User: What surface does this nanobody cover on its target, serine and arginine rich splicing factor 11?

The target sequence is: MNCTTNVVQVTNVSPSTTSEQMRMLFGFLGTIEELKLFPPDESPLPVTSRVCFVKFQESESVGVSQHLTNTVFVDRALIVVPFAEEGKSRAPSLMAESGPLPANRGL

The starting nanobody is: QVQLQESGGGLVQPGGSLRLSCAASGLTGIILIMGWFRQAPGKEREFVAMILSSSGYTDYADSVKGRFTISRDNGKNTVYLQMDSLKPEDTAVYYCAALSTTRRGDREYLPGISWGQGTQVTVSS

The two are predicted to dock like this:
Amino acid sequence: MNCTTNVVQVTNVSPSTTSEQMRMLFGFLGTIEELKLFPPDESPLPVTSRVCFVKFQESESVGVSQHLTNTVFVDRALIVVPFAEEGKSRAPSLMAESGPLPANRGL
Amino acid sequence: QVQLQESGGGLVQPGGSLRLSCAASGLTGIILIMGWFRQAPGKEREFVAMILSSSGYTDYADSVKGRFTISRDNGKNTVYLQMDSLKPEDTAVYYCAALSTTRRGDREYLPGISWGQGTQVTVSS
Repeated sequence: MNCTTNVVQVTNVSPSTTSEQMRMLFGFLGTIEELKLFPPDESPLPVTSRVCFVKFQESESVGVSQHLTNTVFVDRALIVVPFAEEGKSRAPSLMAESGPLPANRGL
Repeated sequence: QVQLQESGGGLVQPGGSLRLSCAASGLTGIILIMGWFRQAPGKEREFVAMILSSSGYTDYADSVKGRFTISRDNGKNTVYLQMDSLKPEDTAVYYCAALSTTRRGDREYLPGISWGQGTQVTVSS
């Protein structure tokens, strides 16, 4: 069975992490089509962590990016897993909120 | 401020080999990822190879798989790009890049990307 996705869910993200910092990190791993950070950068909500969803142009980038699991970014170790491939819970759609597509490997 | 210095570029015949080096200095935090990008005249910069510092996991652009190998020294301050079976299409300026943390301002460790100045690789037919 070949279960593929172009999206990763990134949890345990520092509340001080911005969407631009996430783009720098995950752009090293693949071309990003969409990226959404919750709560968003401008949100005033006091949170202890954030969740980020990253949609890549190529599904192989999902596998590459999972190697960032347990990497300390800002102040805590990230958890990176494929999203929607297993169908356990639903994330908000990424498509309506993408910025411009980055160049190859977003750097 | 992290500074990256590339070396090892030059002129080589098709089918030849070169080894690029990238040394990092001025590090006040840790390096998370190091990699190589290249830019041919009139083209956008493209990914070549990267290595994750924590696990040593490597990845490559499809166009170089099987021909190029990225590696690190034991001290993890220098990365190498071994380029074998070079083709005229590999002609470009090769840039080292690093994603690292640095100590700046009010925040202890802010992530940022540093770039080398580039080293020219020319594969003449």

Advisor: It covers a largely hydrophobic patch: helical residues Gln21, Met24, Leu25, Phe28, Val64, His67 and Leu68, strand residue Phe73, and loop residues Arg105 and Leu107. Numbering is sequential along each chain, without an antibody scheme. All structures here are computed, as is every verdict on whether a swap helps, hurts or maintains binding.

User: How does a candidate with Gly35Tyr and Pro111Phe fare?

Advisor: Binder Gly35 grazes target Phe28, while Pro111 in CDR3 rests against target Gln21 and Phe73. The candidate scores far below the start and has no reliable pose. Two added rings may crowd the interface, though either could be responsible.

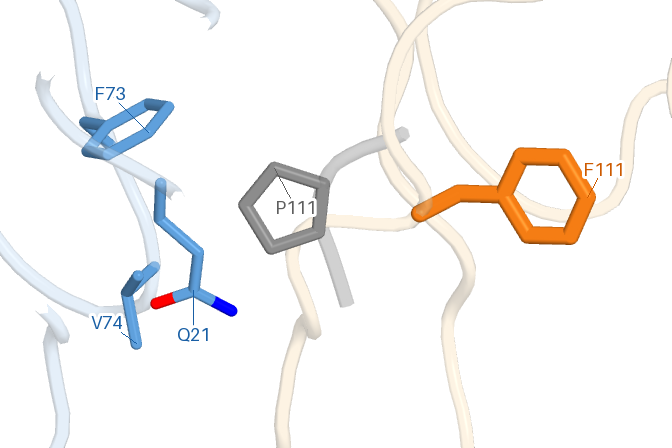
Pro111Phe near target Gln21, Phe73 and Val74, with the old side chain gray, the new one orange and target residues blue. In every panel, a dashed line is a polar contact in that particular model; the text counts only contacts that most of the models share.

User: What about Asp59Glu with Gly112Arg?

Advisor: Asp59 in CDR2 touches target Val64 and forms a salt bridge with target Arg105; Gly112 brushes target Met24. This pair also scores far below the start, with no dependable placement. Glutamate keeps the charge but reaches farther, and arginine adds charged bulk beside a hydrophobic residue, so either might disturb the fit.

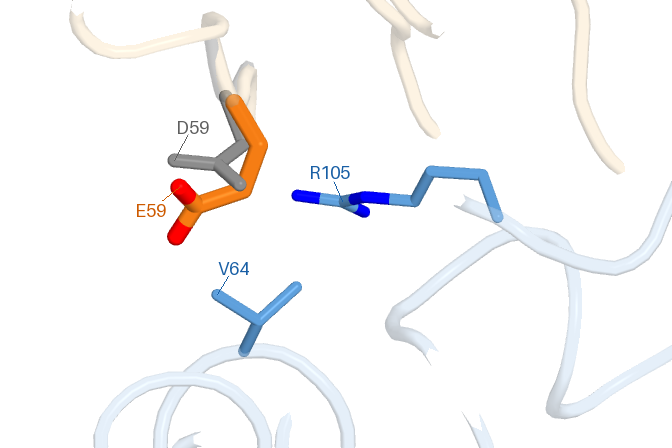
Asp59Glu beside target Val64 and Arg105.

User: And Tyr57Gln with Asp59Asn?

Advisor: Tyr57 in CDR2 lies against target Val64 and His67, beside Asp59 and its salt bridge. The candidate lands far below the start, and its position is uncertain. Removing both an aromatic face and a negative charge plausibly weakens this side of the interface.

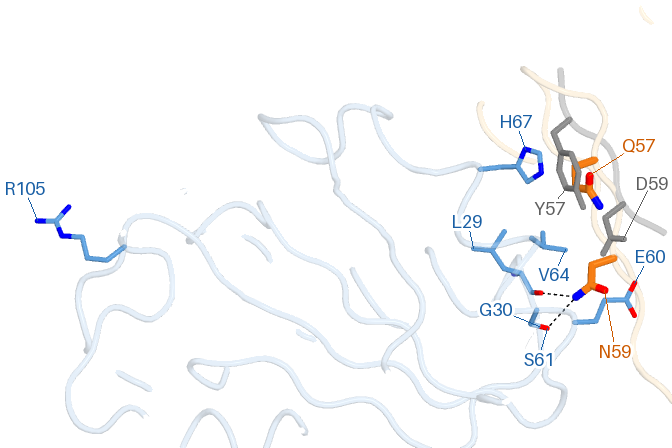
Tyr57Gln and Asp59Asn near target Val64, His67 and Arg105.

User: What does Leu99Val do alone?

Advisor: Leu99 in CDR3 reaches target Leu25 and Phe28. With valine, the design scores far below the start and finds no convincing pose. The shorter side chain probably leaves hydrophobic space unfilled.

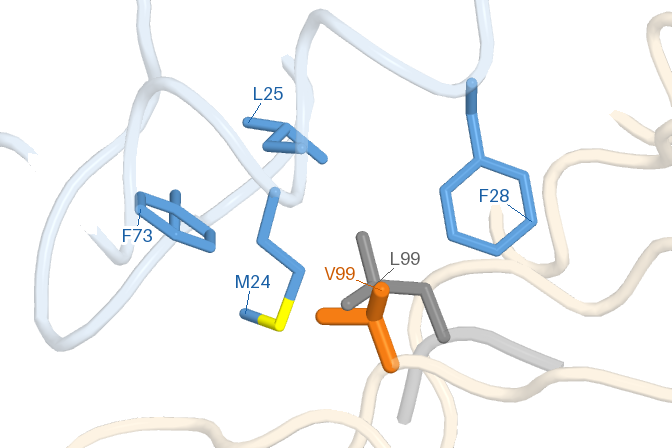
Leu99Val facing target Met24, Leu25, Phe28 and Phe73.

User: How about Arg107Phe in the binder?

Advisor: This CDR3 arginine has no lasting contact with the target. The swap scores above the start, making this candidate the current lead. Phenylalanine has no lasting contact either, so direct packing doesn't explain the gain; an effect on loop shape or charge is possible.

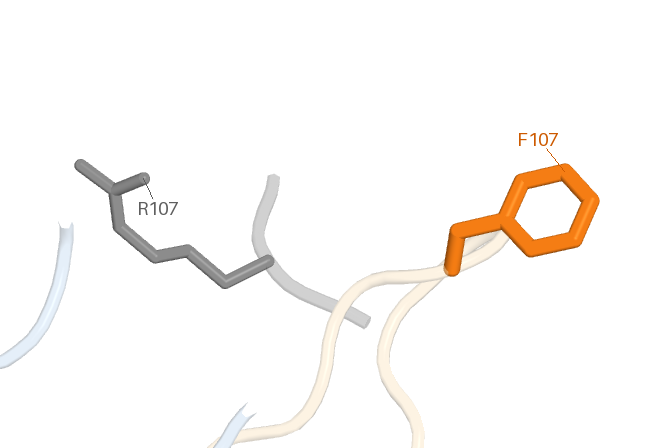
Arg107Phe, with no target residue close enough to be drawn.

User: What happens with Pro111Val on that background?

Advisor: Pro111 now contacts target Gln21, Phe73 and Val74. The candidate scores below the current lead. Valine holds none of those contacts, and binder Ile113 loses target Met24. Binder Ser54 gains a hydrogen bond to target Thr71, and binder Phe107 meets target Val74 and Asp75, apparently without compensating. Proline's rigid ring may help seat this version of the loop.

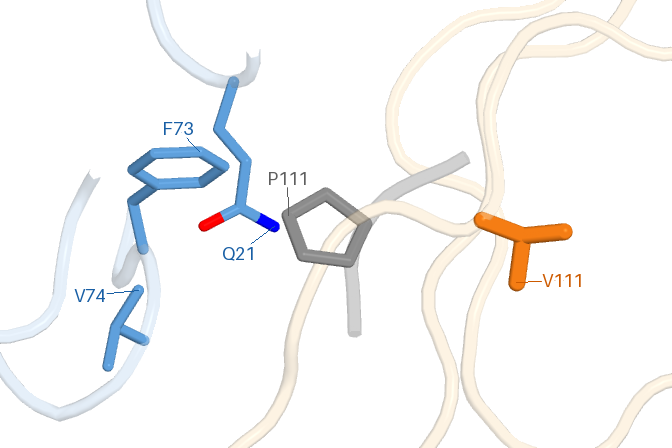
Pro111Val beside target Gln21, Phe73 and Val74.

User: What does Leu99Val do with Phe107 present?

Advisor: Here Leu99 touches target Met24, Leu25 and Phe28. The swap scores far below the current lead, again without a trustworthy pose. Leucine's reach seems to matter in this background too.

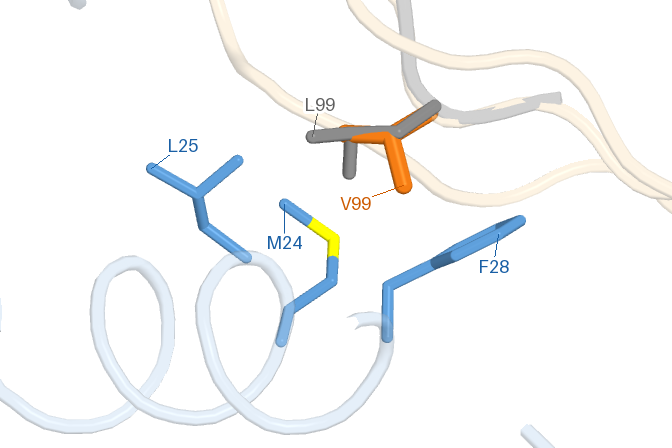
Leu99Val near target Met24, Leu25 and Phe28.

User: And Gly35Tyr paired with Pro111Ser?

Advisor: Gly35 sits at the edge of target Phe28, and Pro111 covers target Gln21, Phe73 and Val74. The pair comes in below the current lead. The binder adopts a different pose, where Tyr35 grazes target Phe38 and Ser111 has no stable contact. Added bulk at 35 or lost packing at 111 could drive the move.

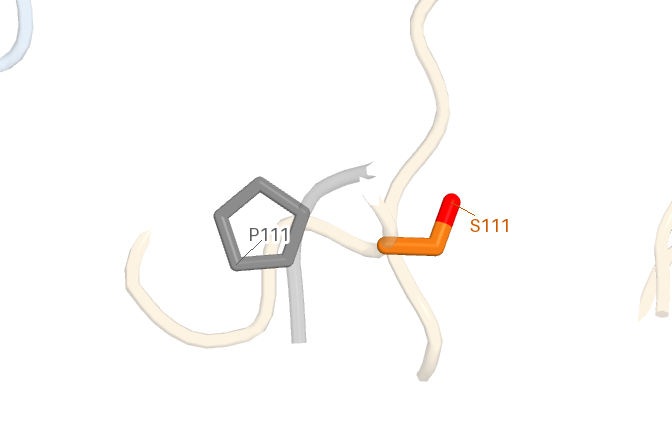
Pro111Ser, with no target residue near enough to show.

User: What about Leu32Ile?

Advisor: Leu32 in CDR1 leans on target Phe73. The candidate scores about level with the current lead and is not carried forward. Isoleucine keeps the contact, suggesting that either hydrophobic shape suits this spot.

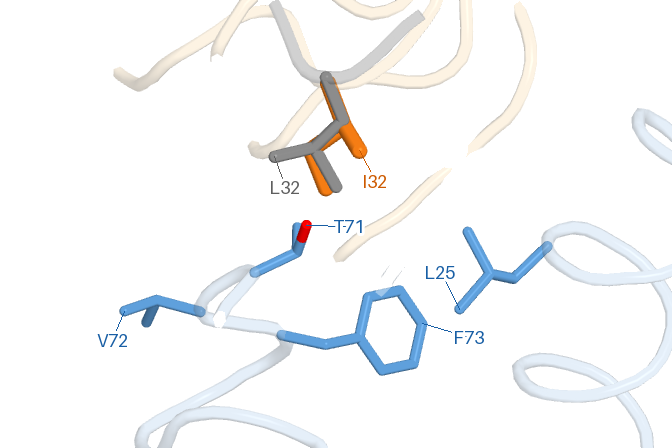
Leu32Ile near target Leu25, Thr71, Val72 and Phe73.

User: How does Leu99Val fare with Ile113Lys?

Advisor: Leu99 contacts target Met24, Leu25 and Phe28, while Ile113 in CDR3 touches target Met24 and Leu107. Together the swaps score far below the current lead, with no reliable pose. Lysine looks ill suited to those hydrophobic neighbors, but Leu99Val alone already does this, so lysine's cost is unknown.

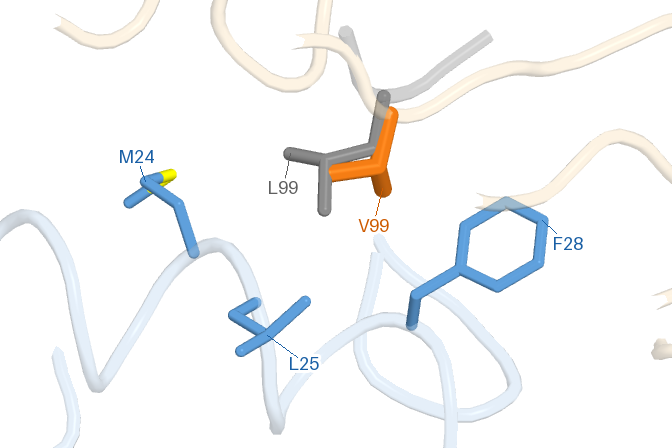
Leu99Val against target Met24, Leu25 and Phe28.

User: And Leu99Val with Gly112Ser?

Advisor: Leu99 has those same three partners, and Gly112 skims target Met24. This candidate scores below the current lead. Val99 retains only Phe28, while Ser112 still skims Met24. The drop is smaller than with Leu99Val alone, so serine may steady the loop, though its contacts don't show how.

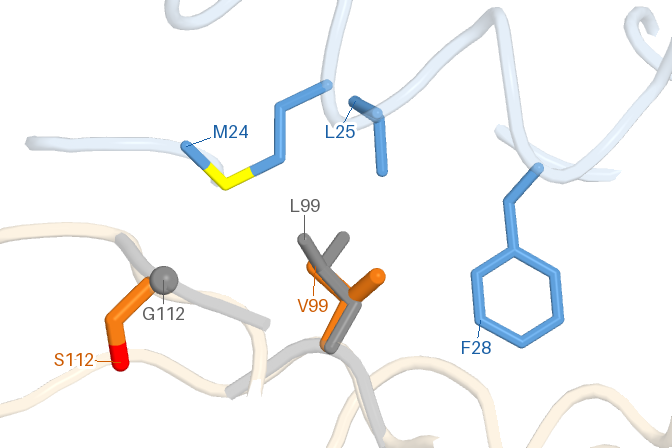
Leu99Val and Gly112Ser near target Met24, Leu25 and Phe28.

User: What about Leu99Val with Thr101Gln?

Advisor: Leu99 spans target Met24, Leu25 and Phe28, whereas Thr101 in CDR3 has no persistent target contact. The pair scores above the current lead and replaces it, so both swaps carry forward.

Val99 again keeps only Phe28, but Gln101 hydrogen-bonds to the backbone of target Val72 and Val74 and lies against Phe73. Binder Tyr109 gains contact with target Val72 and a backbone-to-backbone hydrogen bond with Val74, and binder Leu32 reaches target Thr71. Since Leu99Val alone is costly on the same background, the rescue points to glutamine. Its longer side chain ends in an amide that can donate and accept hydrogen bonds, probably anchoring CDR3 along the strand's edge.

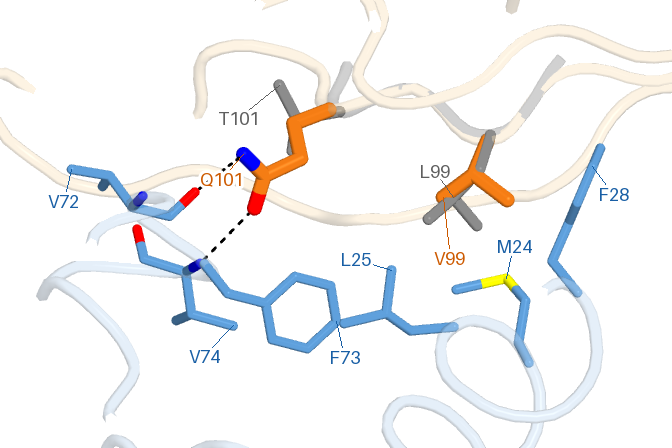
Leu99Val and Thr101Gln with target Met24, Leu25, Phe28, Val72, Phe73 and Val74.

User: How do Tyr57Phe and Gly112Ser do together?

Advisor: Tyr57 rests on target Val64 and His67, and Gly112 lightly touches target Met24. Scoring above the current lead, this candidate takes over with both swaps. Both positions keep their contacts, leaving the gain unexplained. Dropping the hydroxyl might suit Val64, or serine might restrain the loop, but neither swap is isolated.

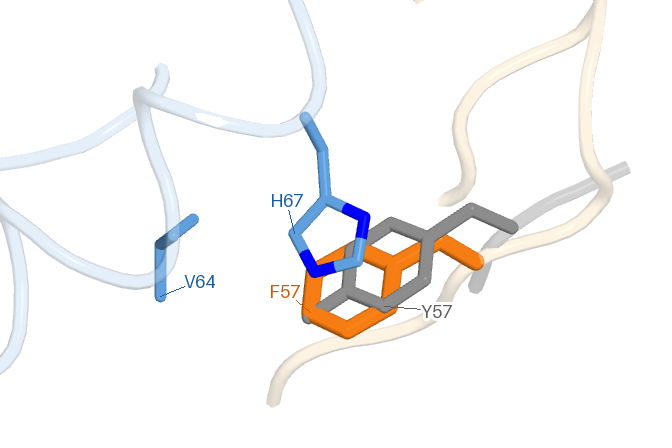
Tyr57Phe against target Val64 and His67.

User: What about Leu32Arg with Phe107Ile?

Advisor: Leu32 contacts target Thr71 and Phe73, while binder Phe107 brushes target Val74 and Asp75. The candidate falls far below the current lead. Arg32 trades its packing for a hydrogen bond to the backbone of target Val72, and Ile107 keeps the light contacts. Binder Met50 also loses target Phe28, and Pro111 loses target Met24. Charge replacing hydrophobic contact at 32 is a plausible cause, though the pairing leaves that open.

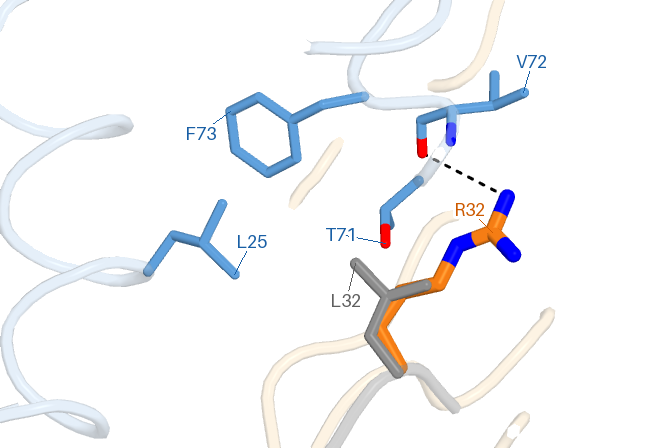
Leu32Arg near target Thr71, Val72 and Phe73.

User: And Arg104Leu with Pro111Val?

Advisor: Binder Arg104 has no consistent target contact; Pro111 now touches target Gln21, Met24, Phe73 and Val74. The pair scores roughly level with the current lead, which stays. Leu104 remains out of contact, and Val111 keeps all but Val74.

Elsewhere, binder Ile33 reaches target Leu25, Ser54 hydrogen-bonds to target Thr71, and Phe107 makes a backbone hydrogen bond to target Ser16. Binder Leu32 loses target Thr71, Gln101 loses its bond to target Val72, and Glu108 loses target Val74. These changes may balance out. Valine's better showing here could reflect the altered loop or help from Leu104.

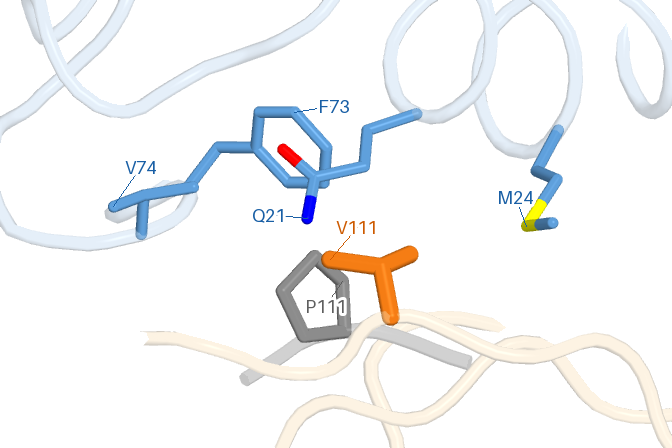
Pro111Val among target Gln21, Met24, Phe73 and Val74.

User: What happens with Gly35Val and Leu110Ile?

Advisor: Gly35 only just reaches target Phe28, and Leu110 in CDR3 grazes target Gln21. The result scores far below the current lead. Val35 presses on Phe28 and Ile110 loses contact. Binder Ile33 gains target Leu25, but Met50 loses Phe28 and Leu32 loses target Thr71. Valine may displace existing packing, although isoleucine could also distort the loop.

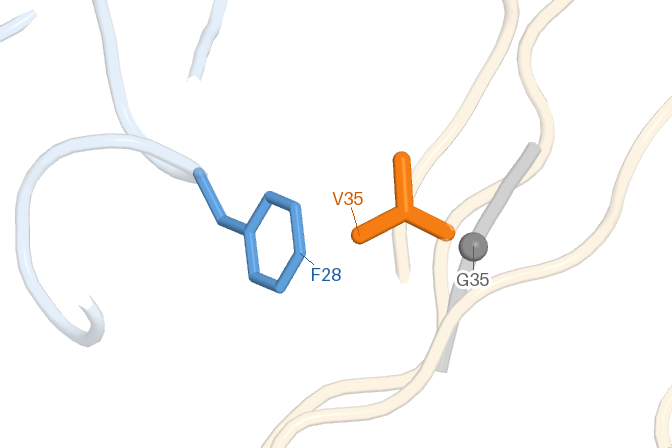
Gly35Val beside target Phe28.

User: How about Ile33Leu?

Advisor: Ile33 in CDR1 sits against target Phe28. The swap scores below the current lead. Leucine touches the same ring, so lost contact is not the explanation; isoleucine's branch near the backbone may simply fit better.

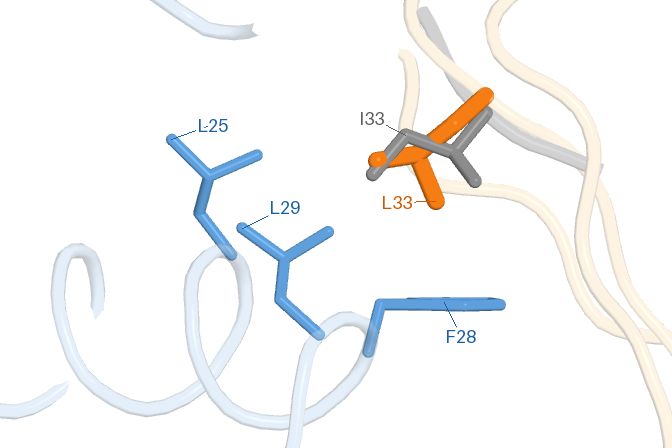
Ile33Leu near target Leu25, Phe28 and Leu29.

User: And Phe57Tyr with Phe107Gly?

Advisor: Phe57 covers target Val64 and His67, and binder Phe107 skims target Val74 and Asp75. This candidate scores about even with the current lead and is not kept. Tyr57 holds both contacts and Gly107 grazes only Val74, while binder Phe37 loses target Arg105 and Pro111 loses target Met24. Unless the swaps offset each other, either ring serves at 57 and none is needed at 107.

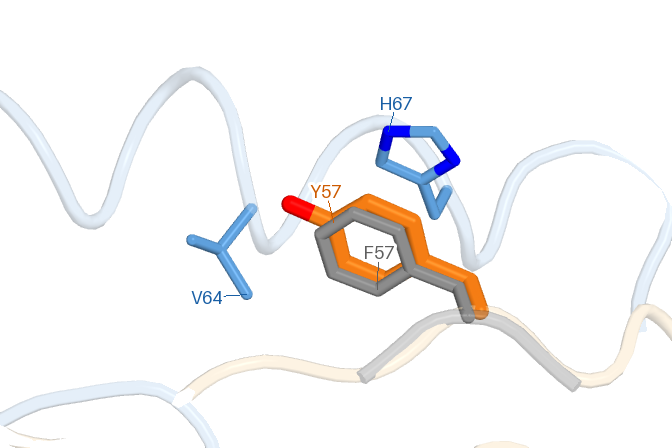
Phe57Tyr beside target Val64 and His67.

User: What about Gly35Tyr with Gln101Arg?

Advisor: Gly35 borders target Phe28, while Gln101 touches target Phe73 and bonds to the backbone of Val72 and Val74. The candidate scores far below the current lead. The pose changes, putting Tyr35 on target Pro39 and Arg101 on target Phe83. Arginine cannot reproduce the amide's donor and acceptor pairing, and tyrosine may crowd Phe28, so either could dislodge the binder.

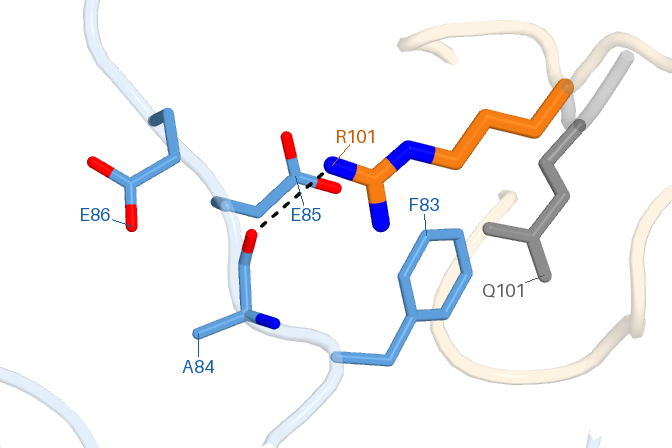
Gln101Arg near target Phe83, Ala84, Glu85 and Glu86.

User: Which design is best overall?

Advisor: It is the one carrying Tyr57Phe, Leu99Val, Thr101Gln, Arg107Phe and Gly112Ser. It scores far above the start, with a confidently predicted interface.

Its sequence is: QVQLQESGGGLVQPGGSLRLSCAASGLTGIILIMGWFRQAPGKEREFVAMILSSSGFTDYADSVKGRFTISRDNGKNTVYLQMDSLKPEDTAVYYCAAVSQTRRGDFEYLPSISWGQGTQVTVSS

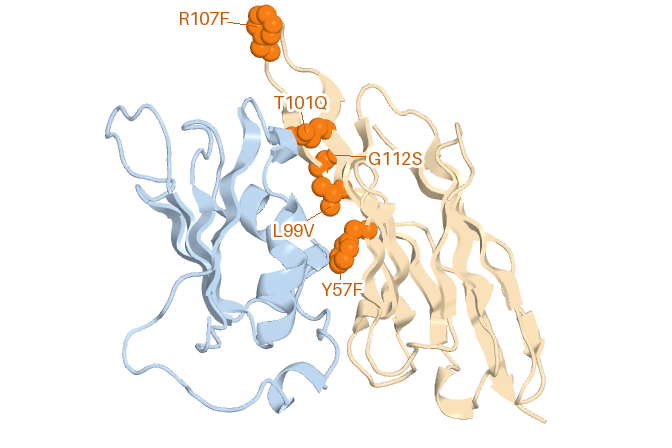
The whole final complex, with the target pale blue, the binder pale orange and side chains that differ from the start as orange spheres.

User: So what does this target want from a binder?

Advisor: The predictions favor hydrophobic cover over target Phe28, supplied by binder Ile33, Phe37, Met50, Ala97, Val99 and Ile113. They also favor polar anchoring to the backbone of target Val72 and Val74, through Gln101's amide and Tyr109's backbone. Valine at 99 appears affordable only with that anchor; without it, leucine does better.

Around this core, they favor leucine or isoleucine at binder position 32 for target Phe73, isoleucine at 33, and an aromatic ring at 57 for target Val64 and His67. Proline is the safest choice at 111, though valine is tolerated in one setting. Positions 104 and 107 look more permissive.

The predictions argue against enlarging binder Gly35, replacing Asp59, or putting long positive side chains at 32, 101, 112 or 113. Each of those swaps appears only in a pair, so these cautions are tentative.